The starting design, a 112-residue nanobody (VHH), sat against a mostly helical surface of a putative pterin-4-alpha-carbinolamine dehydratase from Amycolatopsis. All structures and effects on binding described here were computed, and none was measured in the laboratory.

Target sequence: MPEALTDTDITRALGGLADWQGDAHRLSRTVRIPVQAHGSLIGRVQRDAAELSDHAQFERRAGELTFTVTTGCPGTVTGPDLWLAERIEAAIADLT

Starting nanobody: EVQLVESGGGLVQAGGSLRLSCVASGIIDSVPHLAWYRQPPGNERDWVATIAFENAYEADSVKGRFTVSRDNAKNTLYLQMNSLEPEDTATYYCWDTTRKIWGQGTLVTVSS

Predicted complex (target, then binder):
Amino acid sequence: MPEALTDTDITRALGGLADWQGDAHRLSRTVRIPVQAHGSLIGRVQRDAAELSDHAQFERRAGELTFTVTTGCPGTVTGPDLWLAERIEAAIADLT
Amino acid sequence: EVQLVESGGGLVQAGGSLRLSCVASGIIDSVPHLAWYRQPPGNERDWVATIAFENAYEADSVKGRFTVSRDNAKNTLYLQMNSLEPEDTATYYCWDTTRKIWGQGTLVTVSS
Repeated sequence: MPEALTDTDITRALGGLADWQGDAHRLSRTVRIPVQAHGSLIGRVQRDAAELSDHAQFERRAGELTFTVTTGCPGTVTGPDLWLAERIEAAIADLT
Repeated sequence: EVQLVESGGGLVQAGGSLRLSCVASGIIDSVPHLAWYRQPPGNERDWVATIAFENAYEADSVKGRFTVSRDNAKNTLYLQMNSLEPEDTATYYCWDTTRKIWGQGTLVTVSS
């Protein structure tokens, strides 16, 4: 079972993930991206999540995508969730 | 402005070793949050290893063979690659998550 991260770990991680917000329960990232590119970004994120045996939730709005990473019920942020968040940032950079 | 410059790539026989370096240059106002990616010919860029603060993580496909490390005094990220296989052939890129920049890449070719 992946270990939950501490509040200190989350604070340090968010210092390097400036566009992410949240706490030890969940992290989220909203990106402005054209609707026609939503599918490509979502597909890449889903592939990355599967490789990590993880999952990202996403919500589409006009011109925006929001990704949320958390594990379990109730949700906690784990190491794989942080790895996925970092890969989401790389995917955004590649597609924008 | 910060730039990332990779080096250490080249041609090596299967089973061999290489050590890649990524130097972050320019004005650095915080410790870089760095990772290695690779792009095999004709494929998308794939994650290889990351180091965040003091924690190192490697992809399962390279775990045990590749080791990521960092020298903060030199703003340099290293990737030690051992037991190289032909499927490791790719252009290797350095990525700074905080500043959202890629390096230019260094080519690694592993022959059988």

Residues are numbered sequentially along each chain, not by an antibody scheme. In the binder's CDR1 loop, His33 hydrogen-bonded to target Glu86. In CDR2, Phe53 lay against target Arg12 and Ala13, and Tyr57 against target Trp83. CDR3 rested on the target helix around Glu89 and made polar contacts with target Gly16 and Asp19. The framework added aromatic packing and salt bridges. Each variant was compared with the incumbent, the best design up to that point.

Under A52S, the interface was predicted to become stronger. Ala52 in CDR2 had made no steady contact, whereas the serine hydroxyl hydrogen-bonded to target Glu86, giving that carboxylate another partner with little added bulk. Binder His33 also gained a hydrogen bond to the backbone of target Ala13 and contact with target Leu17, and binder Glu54 formed a salt bridge with target Arg12. These gains suggested that both loops had settled more closely. The mutation was carried forward.

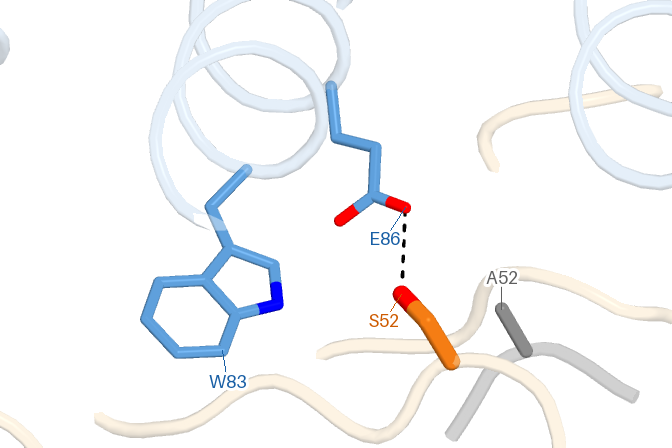
A52S is shown with the old side chain in gray, the new one in orange, and target Trp83 and Glu86 in blue. Only one of the repeated predictions is pictured each time, with dashes for its possible hydrogen bonds; a bond that most other predictions lack is treated as absent in the text.

Relative to the incumbent, N55Y strengthened the modelled association. Asn55 in CDR2 had lacked a consistent partner, but the tyrosine reached Met1 and Pro2 at the start of the target chain. Their nonpolar side chains plausibly suited an aromatic ring better than a short amide. Binder Trp102 also gained a hydrogen bond to target Asp94. The incumbent became A52S/N55Y.

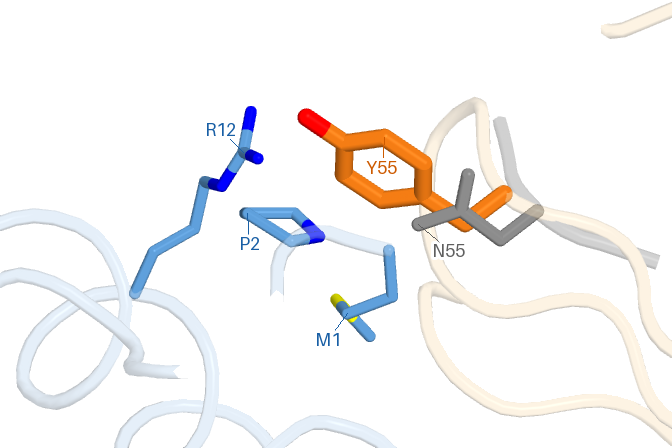
N55Y is shown with target Met1, Pro2 and Arg12.

T98I probably bound far worse than the incumbent, according to the prediction. Thr98 in CDR3 had rested on target Gly16 and hydrogen-bonded to its backbone. Isoleucine keeps the branched shape but is larger and has no hydroxyl, so it could not have made that bond. This explanation remained an inference, because the variant could not be placed reliably on the target.

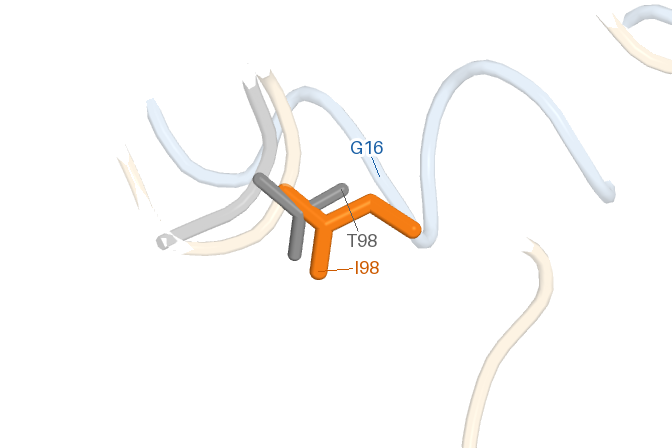
T98I is shown with target Gly16.

H33Y was expected to weaken the complex greatly. Binder His33 had linked two target helices, hydrogen-bonding to the Ala13 backbone and to Glu86 while fitting against both residues, Gly16 and Leu17. The variant gave no dependable binding geometry. Histidine's compact ring offers two nitrogens for hydrogen bonding, an arrangement that the longer tyrosine, with its single hydroxyl, probably could not reproduce.

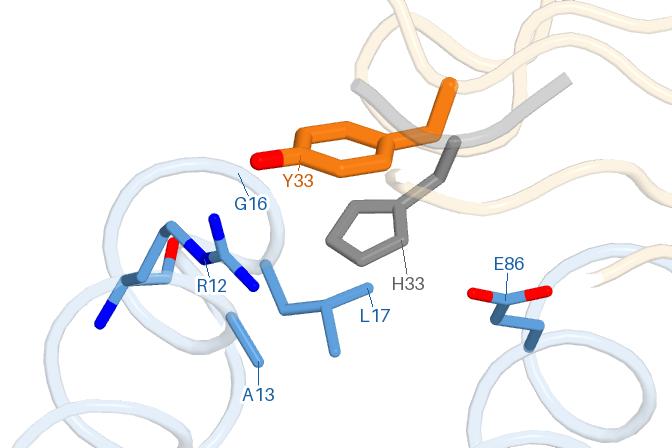
H33Y is overlaid on the earlier design's pose, with target Arg12, Ala13, Gly16, Leu17 and Glu86.

Under Y55V, the computed interface became weaker. Valine kept neither of the tyrosine's contacts with target Met1 and Pro2. Elsewhere, binder Pro32 gained contact with target Gly16, but binder Phe53, Glu54 and Trp102 lost their respective interactions with target Ala13, Arg12 and Asp94. Since both asparagine and valine failed to engage the target, position 55 seemed to need reach as well as nonpolar surface. Tyr55 was retained.

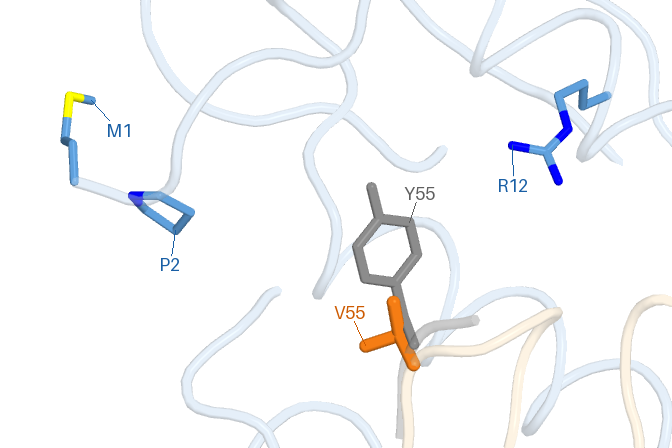
Y55V is shown with target Met1, Pro2 and Arg12.

Relative to the incumbent, F53R sharply weakened the predicted association. The ring of binder Phe53 had covered target Arg12 and Ala13, and with arginine in its place the nanobody's position became uncertain. The mutation removed a flat hydrophobic surface and would have brought a positive charge near target Arg12, either of which could have contributed.

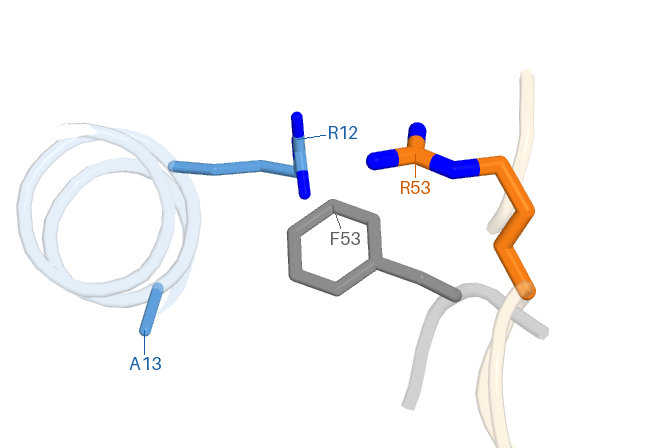
F53R is shown with target Arg12 and Ala13.

T97Y was predicted to bind far worse than the incumbent. Thr97 in CDR3 had nestled against target Glu86 and Glu89, about one helical turn apart. No trustworthy pose emerged for the variant. A tyrosine ring may simply have been too large for the space that threonine occupied against the helix.

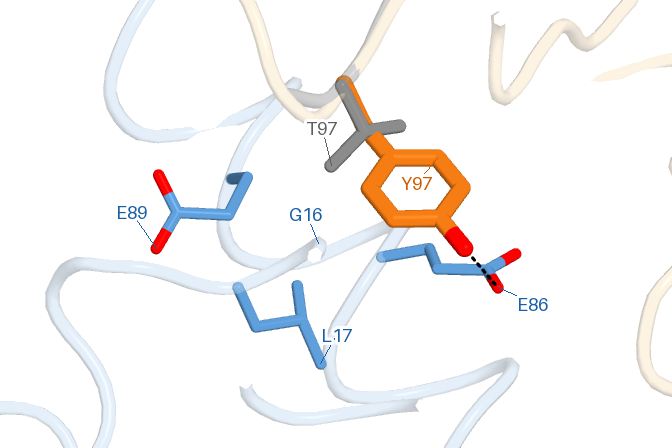
T97Y is shown with target Gly16, Leu17, Glu86 and Glu89.

T97K was expected to weaken the complex severely. A positive charge might have seemed a good match for the threonine's partners, target Glu86 and Glu89, yet the variant had no well-defined placement. Together with the tyrosine result, this suggested that a compact side chain mattered more here than complementary charge.

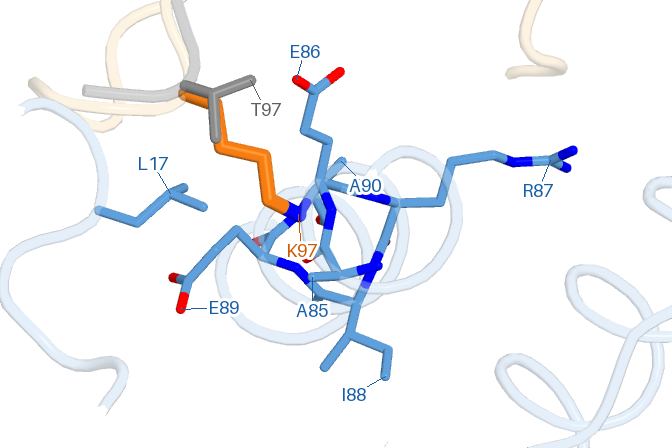
T97K is overlaid on the earlier design's pose, with target Leu17 and Ala85 through Ala90.

Under K100P, the modelled interface became much weaker. Lys100 in CDR3 had formed salt bridges with target Asp19 and Glu89, despite lying near the like charge of target Arg29. The proline variant could not be positioned with confidence. Proline both removes the charge and restricts the backbone, so the cost of the lost salt bridges could not be separated from any change in loop shape.

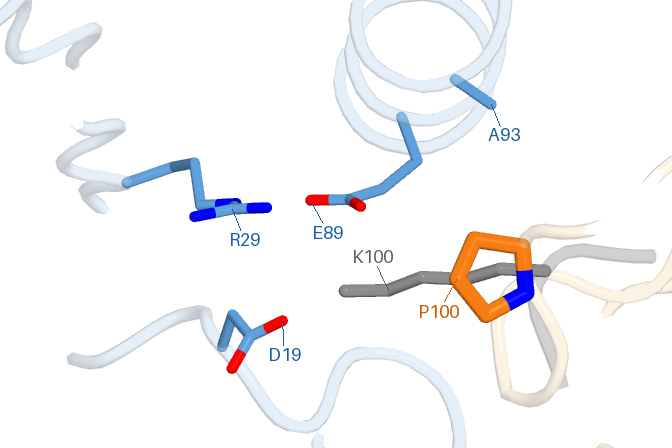
K100P is shown with target Asp19, Arg29, Glu89 and Ala93.

Relative to the incumbent, E54Y greatly weakened the computed association. Glu54 in CDR2 had paired with target Arg12, a salt bridge that neutral tyrosine could not preserve. The variant's binding mode was unresolved, but loss of that charge pair, perhaps compounded by the bulk of the ring, was a reasonable explanation.

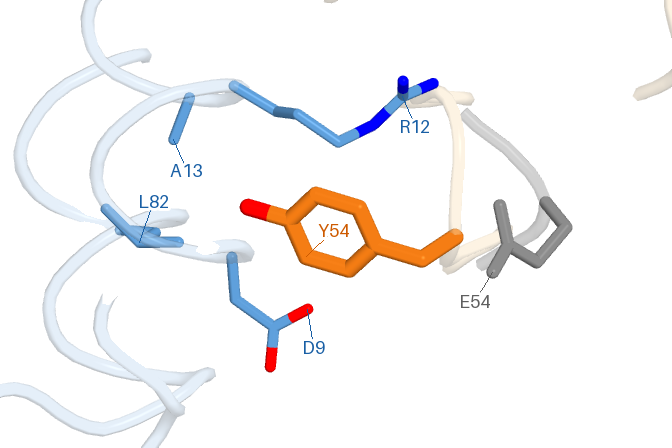
E54Y is shown with target Asp9, Arg12, Ala13 and Leu82.

By prediction, W95Y probably bound far worse than the incumbent. Trp95 in CDR3 had spanned target Glu89, Ala90 and Ala93, where the two alanines offered a shallow nonpolar patch suited to a broad indole. Tyrosine yielded no reliable pose. Its smaller, hydroxyl-bearing ring presumably covered the patch less well, so aromatic character alone appeared insufficient.

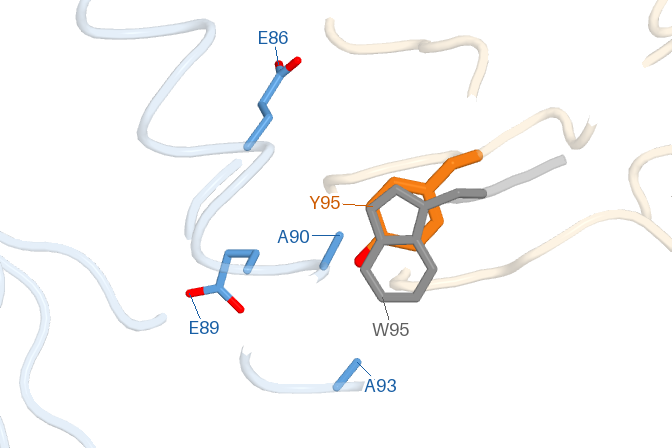
W95Y is shown with target Glu86, Glu89, Ala90 and Ala93.

T97P was expected to weaken the complex. Where threonine had sat against target Glu86 and Glu89, proline only grazed target Gly16, Leu17 and Glu89. Binder Lys100 lost its salt bridge to target Glu89, and binder Trp47 and Trp102 lost interactions with target Glu51 and Asp94, respectively. The penalty was milder than for tyrosine or lysine, consistent with a small residue that fitted the space but altered the loop. The incumbent remained A52S/N55Y.

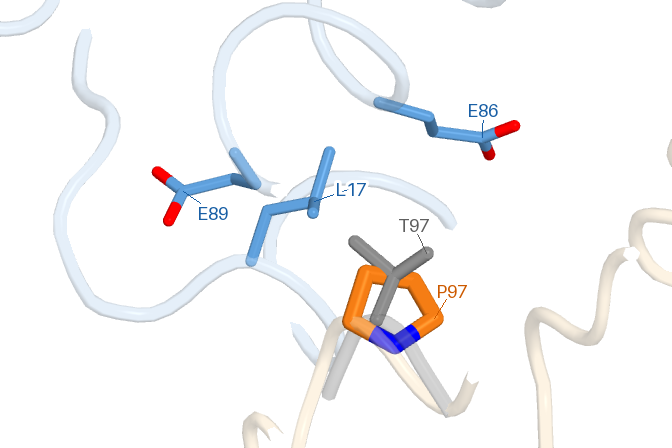
T97P is shown with target Leu17, Glu86 and Glu89.

Under Y57R, the predicted interface became stronger. Tyr57 in CDR2 had touched target Leu52 and Trp83, and arginine kept only the latter contact. However, binder Thr50, Ser52 and Tyr55 now also closed around target Trp83. The flexible arginine may have let the loop fit more snugly against this indole, outweighing the loss of the hydrogen bond from binder Trp102 to target Asp94. The incumbent became A52S/N55Y/Y57R.

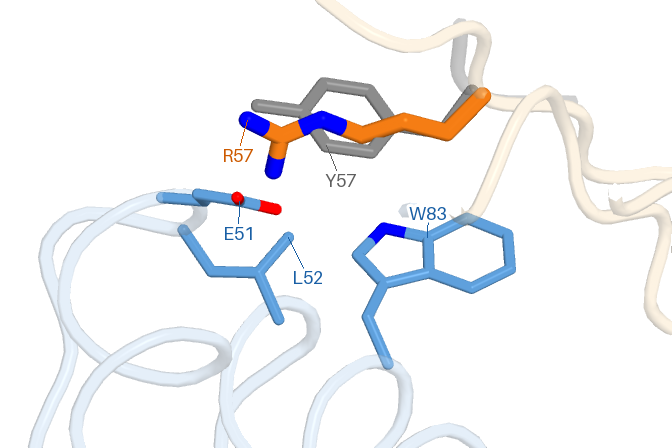
Y57R is shown with target Glu51, Leu52 and Trp83.

Introduced into this new incumbent, H33Y again weakened the modelled association by a wide margin. This time a pose was obtained, in which Tyr33 kept the hydrogen bond to the target Ala13 backbone and still lay against target Ala13, Gly16 and Glu86. It lacked histidine's hydrogen bond to Glu86 and its contact with Leu17. Binder Thr50 and Ser52 also lost touch with target Trp83, as did binder Tyr55 with target Met1, suggesting that the larger ring disturbed CDR2 as well.

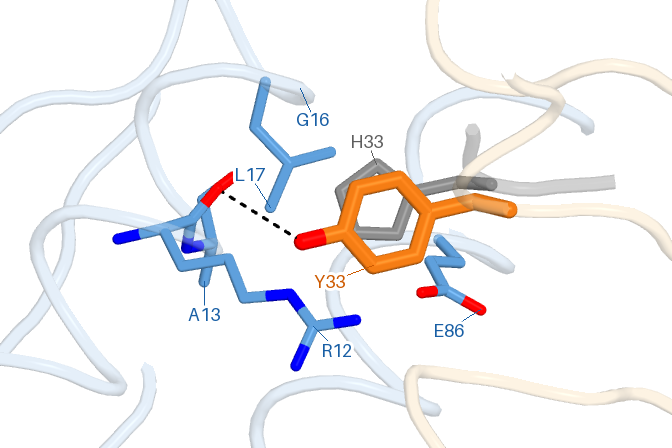
H33Y is shown with target Arg12, Ala13, Gly16, Leu17 and Glu86.

F53M was computed to bind far worse than the incumbent. Methionine made no lasting contact where phenylalanine had covered target Arg12 and Ala13. Binder His33 lost its backbone hydrogen bond to target Ala13 and its packing against target Ala13 and Gly16, and a new hydrogen bond from binder Tyr55 to target Trp83 did not compensate. Because neutral methionine and charged arginine both fared poorly, the missing rigid ring was the likeliest common cause.

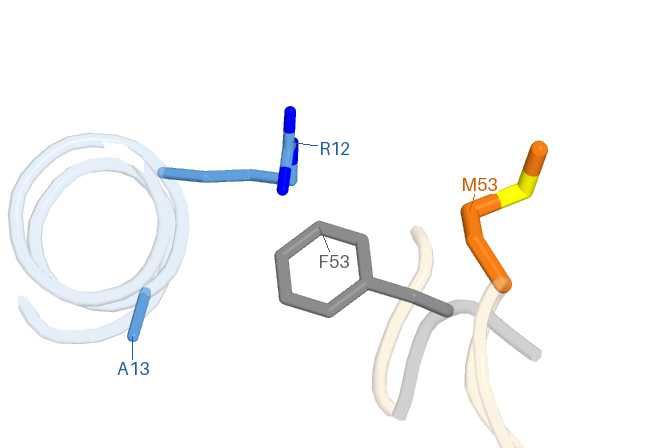
F53M is shown with target Arg12 and Ala13.

R57V was expected to weaken the complex. Valine, like arginine, touched target Trp83, and the only contact lost was between binder Tyr55 and target Met1. A long, flexible side chain may have suited this site better than either valine or tyrosine, although the contacts explained the difference only in part. Arg57 was retained.

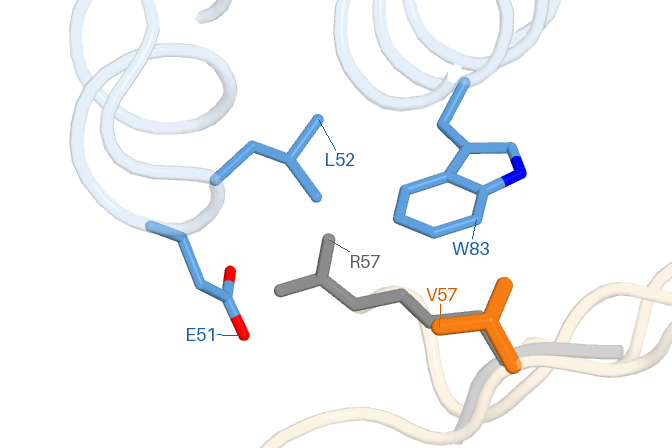
R57V is shown with target Glu51, Leu52 and Trp83.

The best design overall was A52S/N55Y/Y57R, with all three mutations in CDR2. It was predicted to bind far better than the starting nanobody, and its interface was modelled with confidence.

Final nanobody: EVQLVESGGGLVQAGGSLRLSCVASGIIDSVPHLAWYRQPPGNERDWVATISFEYAREADSVKGRFTVSRDNAKNTLYLQMNSLEPEDTATYYCWDTTRKIWGQGTLVTVSS

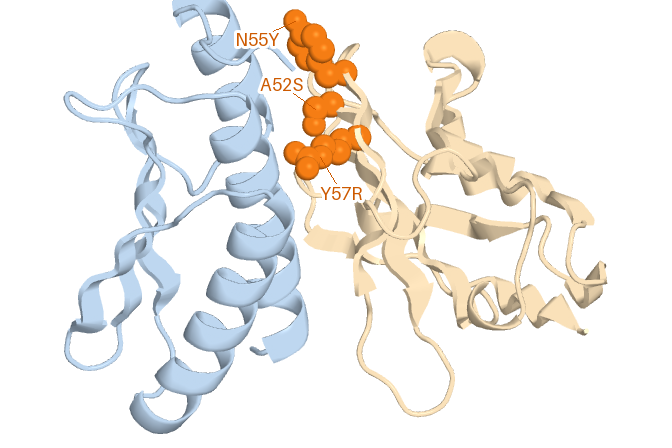
The final complex is shown with the target in pale blue, the binder in pale orange, and the side chains that differ from the start as orange spheres.

Taken together, the predictions favored a binder that supplied compact hydrogen-bonding side chains to target Glu86, namely histidine at position 33 and serine at 52. Around them, they favored aromatic rings matched to each surface: binder Phe53 on target Arg12 and Ala13, Tyr55 on target Met1, Pro2 and Trp83, and Trp95 on the target helix at Ala90 and Ala93. Arginine was the best residue tried at 57, beside target Trp83. The preferred charges were Glu54 opposite target Arg12 and Lys100 opposite target Asp19 and Glu89. Threonine was preferred at both 97 and 98, apparently for its size at the first and its hydrogen bond to the target backbone at the second. Framework Tyr37, Glu44, Arg45, Trp47 and Trp102 completed the interface but were not varied. The predictions argued against added bulk at 33 or 97, proline at 97 or 100, valine at 55 or 57, replacing the rings at 53 or 95, and giving up the carboxylate at 54 or the hydroxyl at 98.